Biochemist: Which surface does this 81-residue minibinder cover on its target, a bacterial UDP-N-acetylglucosamine 2-epimerase domain-containing protein?

Target: MSEVFFRELAIPKPDQHLEVGSGSHTEQTAKIMVAFEKVLQVNRPEWVVVVGDVNSTITCALTAKKMGVKVTHVEAGLRSFDMTMPEEINRKLTDAICDLLFVTEESGVRSLRAEGVREEKMILVGNVMIDKGWPAAS

Starting binder: DKKELKEYKKERKKLYKELKKILKDYKKKLKKSKDDEEDFKLFKEFLLKIVKAYRRFLKRMKHLKGKDYNVGFAIGLKKNQ

Predicted structure:
């Protein structure tokens, strides 16, 4: 498996002032693409890590990919199997175009495999996040 | 709704500060890394901490009823030469 290495980070702030839910979905997407492209042009990264399943997640992933920048999706493979949900559309599209998929549960691996994603794109970290270990209060 | 927006912006600012700390700590550990296997282990730990911080933010924002107060973000990573 090819490893991804990071020694120093240039951290763009792609979502620092973008509001999800203002304007039409199309208008929001266009604004995000233009803003994020400018961020990448200032200090081009080798990798972009995208997190979440909101409109900006797929939009930033798409912009980076079209500019030739490699993309990692964190919490990949989550599925509700209900395409009427906007987040389902976003995460399926994000997973389809990313170069590396960080999967936290085995069910995500199975879903991605069923969608034709190659095994070498997936990194499984196990179920550590679903373990009980945090106090219920505070 | 003005109260909700103020709360959202405050929590988003907390998340951003938390992510900056996670990234700073990752960079420090990466400088001490001896080989590619350790580099990859550190990268996976970094991603896991990001997921945990993001999930805490989502939990705190679940009570908001207005427009989608969820957030996505992107982090650019570059090798230092």
């Amino acid at each position: 498996m090819s490893e991804v290495f990071f020694r120093e980070l240039a951290i763009p702030k792609p979502d620092q002032h973008l509001e999800v839910g203002s304007g039409s979905h199309t208008e929001q997407t266009a604004k995000i693409m233009v803003a994020f492209e400018k961020v990448l042009q200032v200090n081009r990264p080798e990798w972009v890590v995208v997190v979440g399943d909101v409109n900006s997640t797929i939009t930033c992933a798409l912009t980076a990919k079209k500019m030739g920048v490699k993309v990692t999706h964190v919490e990949a493979g989550l599925r509700s199997f209900d395409m009427t949900m906007p987040e389902e559309i976003n995460r399926k599209l994000t997973d389809a175009i990313c170069d590396l998929l960080f999967v936290t549960e085995e069910s995500g691996v199975r879903s991605l495999r069923a969608e034709g994603v190659r095994e070498e794109k997936m990194i499984l970290v196990g179920n550590v996040m679903i373990d009980k270990g945090w106090p219920a209060a505070s | 709704d003005k109260k909700e927006l103020k709360e959202y912006k405050k929590e988003r600012k907390k998340l951003y500060k938390e992510l900056k700390k996670i990234l700073k700590d990752y960079k420090k550990k990466l400088k001490k890394s001896k080989d590619d296997e350790e580099d990859f282990k550190l990268f996976k730990e970094f991603l896991l901490k990001i997921v945990k911080a993001y999930r805490r933010f989502l939990k705190r924002m679940k009570h908001l009823k207005g427009k989608d107060y969820n957030v996505g973000f992107a982090i650019g990573l570059k090798k230092n030469q």

Structural biologist: It covers a mostly hydrophobic sheet and neighboring loops. The binder's strand pairs with target V49 and V51, while its second helix lies across target V74 and F102 and reaches the acidic E75. All structures and binding outcomes here are computational predictions, presumably reasonable but not measured. Each mutant is built on, and compared with, the best design so far: the reference.

Biochemist: Is the interaction likely to be reinforced by K41E/L48F/K79L?

Structural biologist: No, likely undermined. Binder L48 rests against target V128 and M129; phenylalanine keeps only M129, and the binder shifts. The other two positions make little or no contact, though any of the three could be responsible.

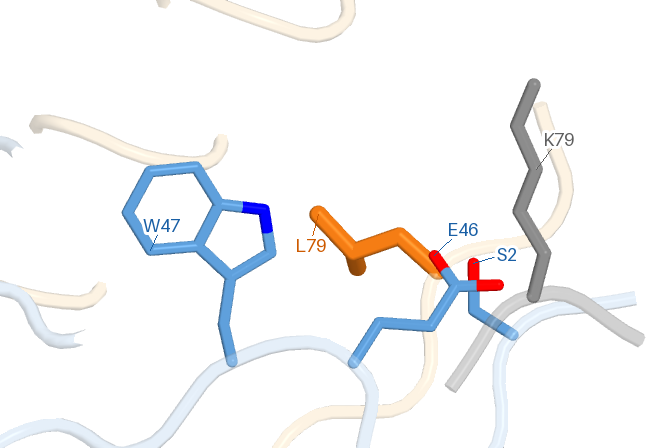
K79L near target S2, E46 and W47, with the old binder overlaid on the new pose, the old side chain gray, the new orange and target residues blue. In every panel, a dashed line is a polar contact in that particular model; the discussion ignores those that don't recur across predictions.

Biochemist: How does L30W/F73M change affinity?

Structural biologist: Probably lowers it. Methionine retains the strand's packing and backbone hydrogen bond with target V51, but tryptophan in the first helix loses leucine's contact with target F6. That loss may explain the accompanying shift in pose.

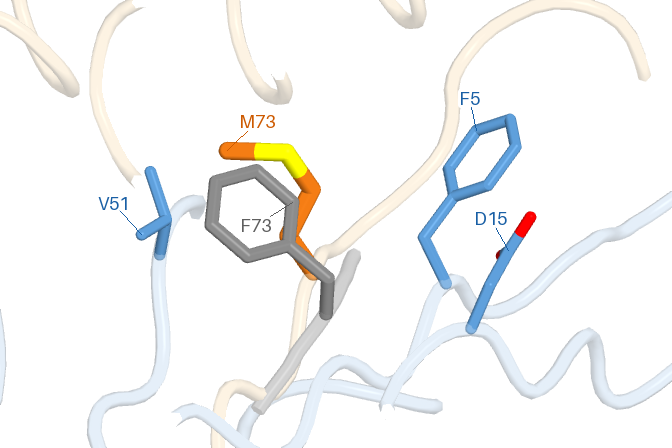
F73M beside target F5, D15 and V51.

Biochemist: Is binding preserved in F43W/G72Y?

Structural biologist: No, it is predicted to fall sharply. Both original residues only graze the target, yet the mutant cannot be placed reliably. Larger rings may not fit, particularly where binder G72 approaches target V54 and S56.

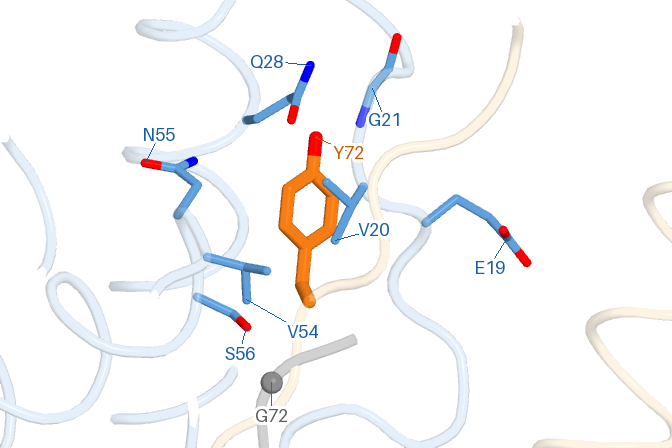
G72Y overlaid on the reference pose, near target V54, N55 and S56.

Biochemist: Is F73L/A74Y beneficial, detrimental or neutral?

Structural biologist: Detrimental, by prediction. Tyrosine keeps alanine's contact with target F36 and adds P12 and V48, but binder position 73 loses its backbone bond to target V51. The second helix also sheds contacts. Extra packing apparently cannot compensate.

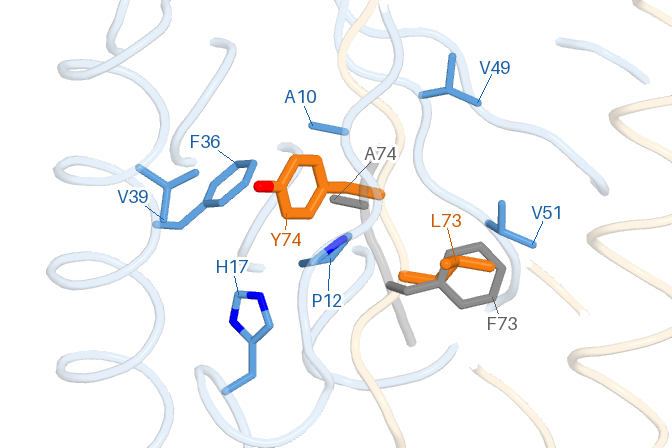
F73L/A74Y among target P12, F36 and V51.

Biochemist: Is D39N/L77M likely to reinforce the interaction?

Structural biologist: No, it likely undermines it severely, leaving no dependable pose. Binder D39 has no stable contact, whereas L77 nestles against target F6 and L9 and pairs with the E46 and W47 backbone. Disturbing that end of the strand is the more plausible cause.

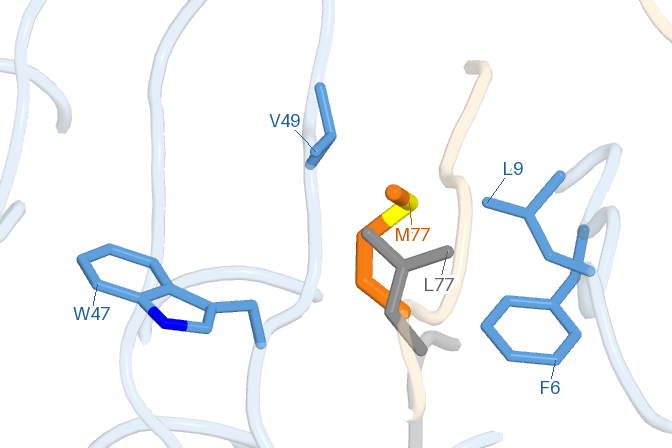
L77M beside target F6, L9 and W47.

Biochemist: What does K44W/G72W/F73V do to affinity?

Structural biologist: Probably lowers it greatly, and the binder's placement becomes uncertain. K44 ordinarily lies against target F102 and I123, and F73 against target V51. A large ring again replaces G72, suggesting crowding without isolating it.

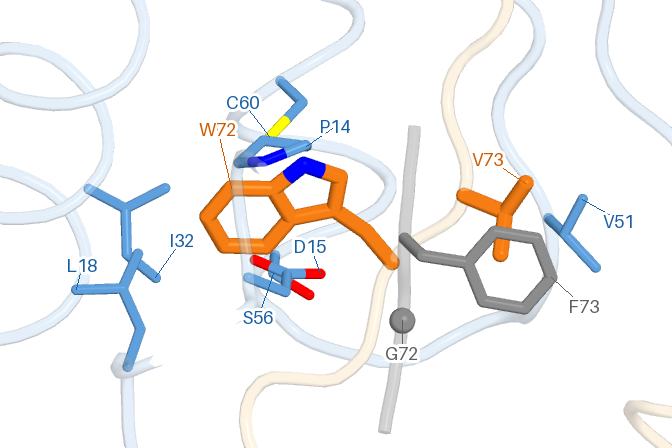
G72W/F73V overlaid on the reference pose, near target V51, S56 and C60.

Biochemist: Does L5M/Y16F/N80H preserve binding?

Structural biologist: Predicted binding is preserved and improved, making this the reference. Binder Y16 has no steady partner, but phenylalanine, lacking the hydroxyl, meets target F6 and E8. The pose shifts, and binder R12 forms a salt bridge with target E8, which position 80 releases. M5 and H80 make only glancing contacts, so first-helix packing may account for the gain.

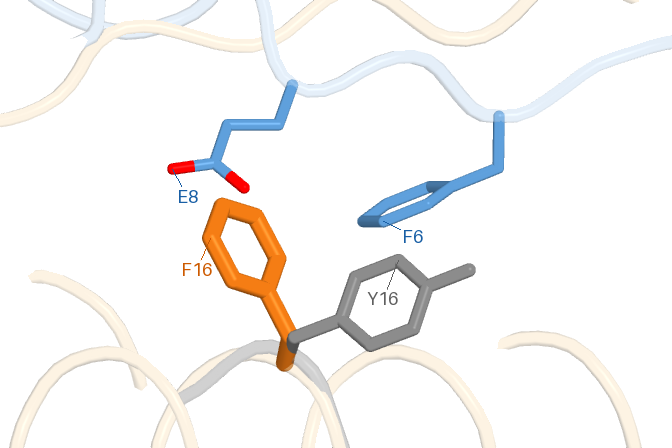
Y16F beside target F6 and E8, with the old binder overlaid on the new pose.

Biochemist: Which label suits R12Q/R55K?

Structural biologist: Strongly detrimental, as modelled. Glutamine gives up the bridge to target E8. Lysine still pairs with target E75 but loses arginine's links to E105 and T104, perhaps because one amino group cannot span as many partners as a guanidinium.

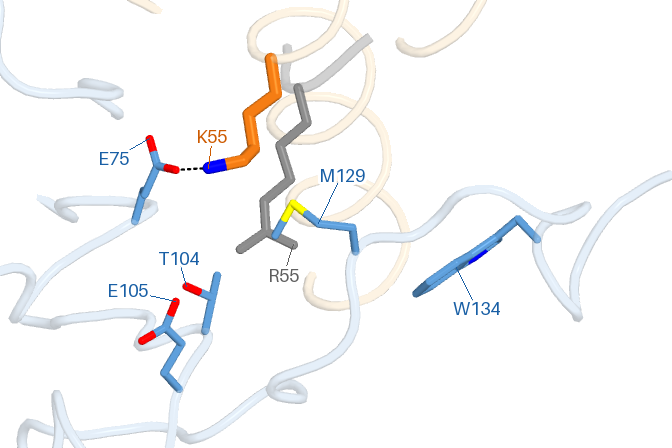
R55K near target E75, T104 and E105.

Biochemist: Should F40H/G76K strengthen the interaction?

Structural biologist: No, it likely weakens it greatly, and no convincing pose emerges. Histidine puts a more polar ring where F40 covers target I123. Lysine adds a long, charged chain where G76 pairs with the backbone of target V4 and F5. Either could be disruptive.

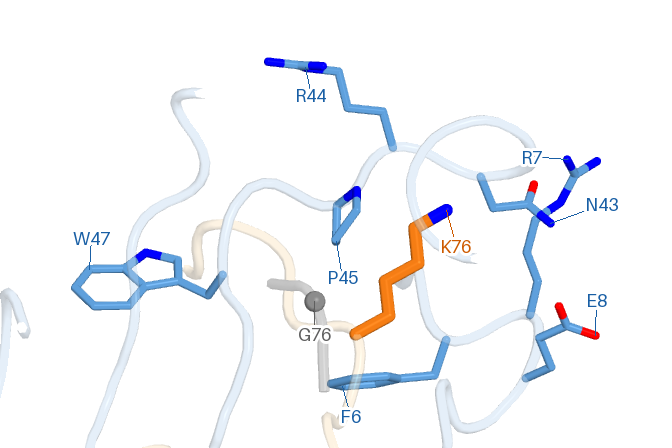
G76K among target F6, R7, P45 and W47.

Biochemist: How does affinity respond to Y26H/L48A?

Structural biologist: It probably drops. Position 26 loses only a faint contact with target M1, while alanine loses leucine's packing against target I130. With the earlier phenylalanine mutant, this hints that leucine fits position 48 well.

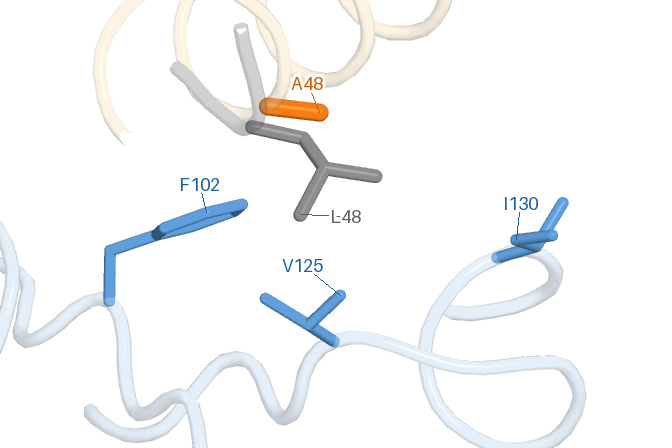
L48A near target F102, V125 and I130.

Biochemist: Is binding maintained with K27L/F40W?

Structural biologist: No, a steep decline is predicted, with no reliable placement. K27 only brushes target S2 and E3. Both mutants replacing F40 lose their pose, so the site at target I123 may prefer phenylalanine, though neither changes it alone.

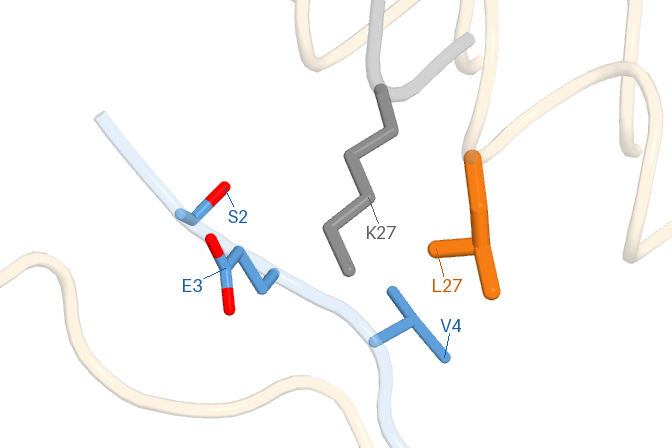
K27L beside target S2, E3 and V4.

Biochemist: How would you classify L58K/K79V?

Structural biologist: Beneficial in the prediction, and both substitutions enter the reference. L58 has no lasting contact, whereas lysine forms a salt bridge from the second helix to target E75. Valine keeps position 79's backbone bond to target E46. The added charge pair plausibly helps.

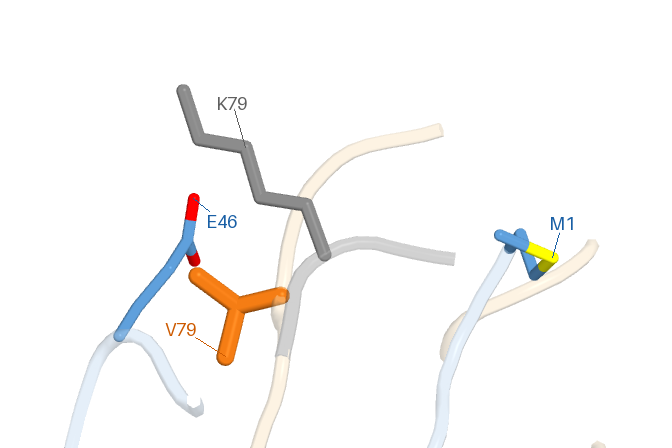
K79V beside target M1 and E46.

Biochemist: Is the interaction likely to be reinforced by L47F/N70Q?

Structural biologist: No, likely much undermined. On the target's sheet, phenylalanine trades T72 for V74, and the binder shifts. In the binder's loop, glutamine stays against target V54 but loses asparagine's hydrogen bond to D53. Both changes could contribute.

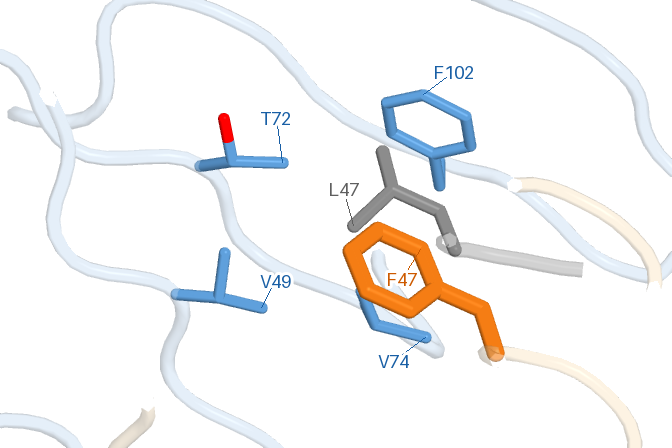
L47F against target V49, T72, V74 and F102.

Biochemist: How does K20R/F43Y change affinity?

Structural biologist: Probably leaves it about unchanged, so the reference stands. Tyrosine keeps target V49, adds W47, L100 and W134, and hydrogen-bonds to T72. Arginine loses lysine's contact with target F6, so gains and losses may cancel.

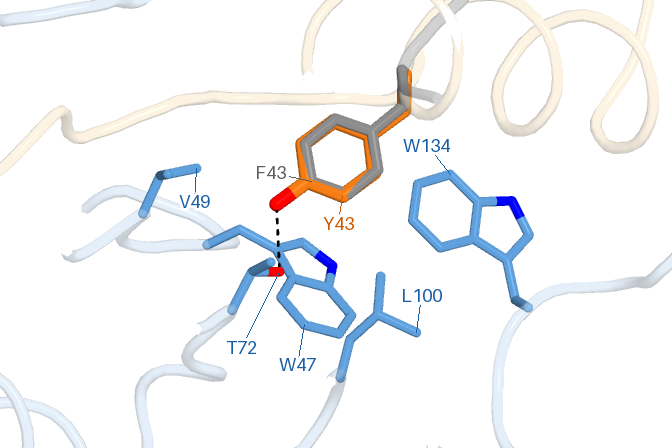
F43Y among target W47, V49, T72, L100 and W134.

Biochemist: Is binding preserved in R55E/G76S?

Structural biologist: No, it is expected to be far weaker. Glutamate removes the bridges to target E75 and E105 and puts a negative charge near E75, presumably repelling it. Serine touches target P45, but backbone bonds to target F5, R7 and E46 disappear.

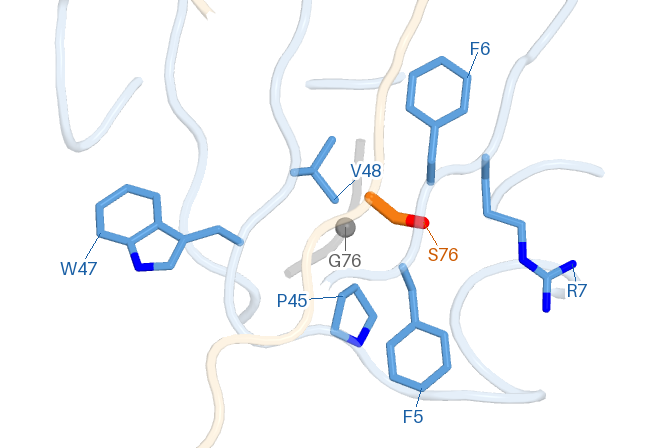
G76S near target F5, R7 and P45.

Biochemist: Is N70R/G76P beneficial, detrimental or neutral?

Structural biologist: Predicted beneficial, and it becomes the reference. Arginine keeps target V54 and replaces a hydrogen bond to D53 with salt bridges to D53 and E87. Proline settles against target F36, L40 and P45. Backbone bonds to target F5, R7 and L9 are lost, so that pairing seems dispensable given these gains.

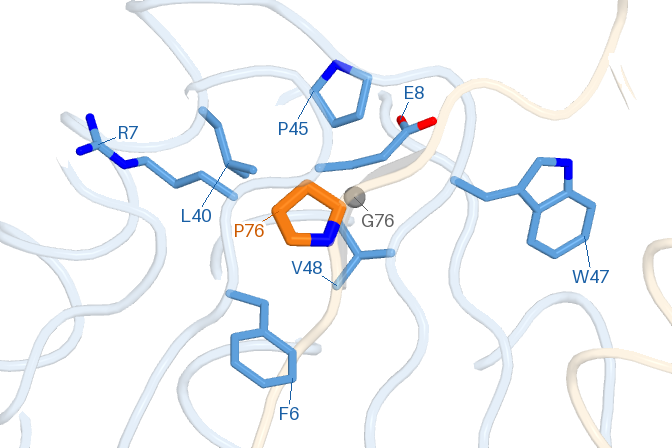
G76P near target L40, P45 and W47, with the old binder overlaid on the new pose.

Biochemist: Is F16Q/K78S likely to strengthen the interaction?

Structural biologist: No, likely left as is, and neither substitution is kept. Glutamine still meets target F6, which gains other first-helix partners while losing binder K20. Serine loses lysine's hydrogen bond to the target R44 backbone, apparently at little net cost.

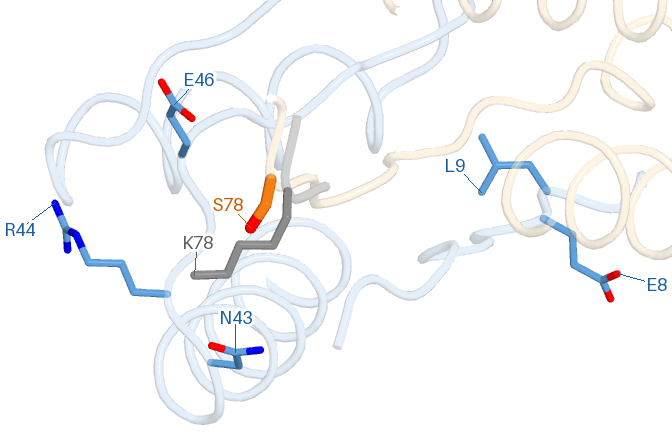
K78S near target N43, R44 and E46.

Biochemist: Which design is best overall?

Structural biologist: The one carrying L5M/Y16F/L58K/N70R/G76P/K79V/N80H. It has a confidently modelled interface and is predicted to bind far better than the start.

Its sequence: DKKEMKEYKKERKKLFKELKKILKDYKKKLKKSKDDEEDFKLFKEFLLKIVKAYRRFKKRMKHLKGKDYRVGFAIPLKVHQ

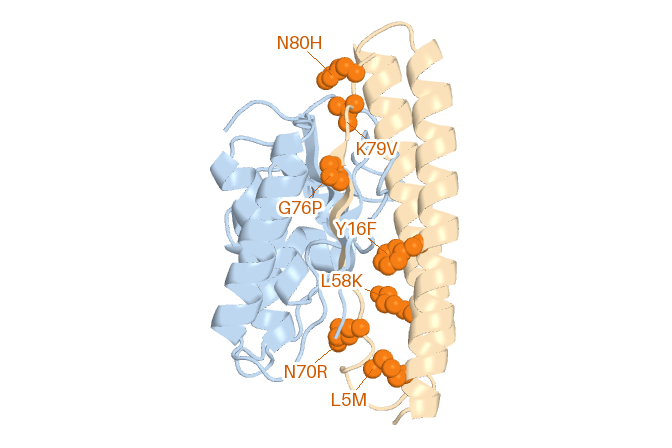
The final complex, with the target pale blue, the binder pale orange and side chains differing from the start as orange spheres.

Biochemist: What does this target want from a binder?

Structural biologist: The predictions favor a strand whose F73, I75 and L77 pair with the target's sheet, with small G72 and A74, and P76 against target F36, L40 and P45. Alongside it, binder F40, an aromatic at 43, L47, V51 and Y54 cover the hydrophobic face, while the first helix covers target F6. Positive side chains suit the acidic rim: binder R55 and K58 at target E75, and binder R70 at target D53 and E87.

They disfavor negative charge at binder position 55, large rings at 72, and the replacements tried for F40, L47, L48, F73 and L77. Because every mutant combines substitutions, each single-position preference remains an inference.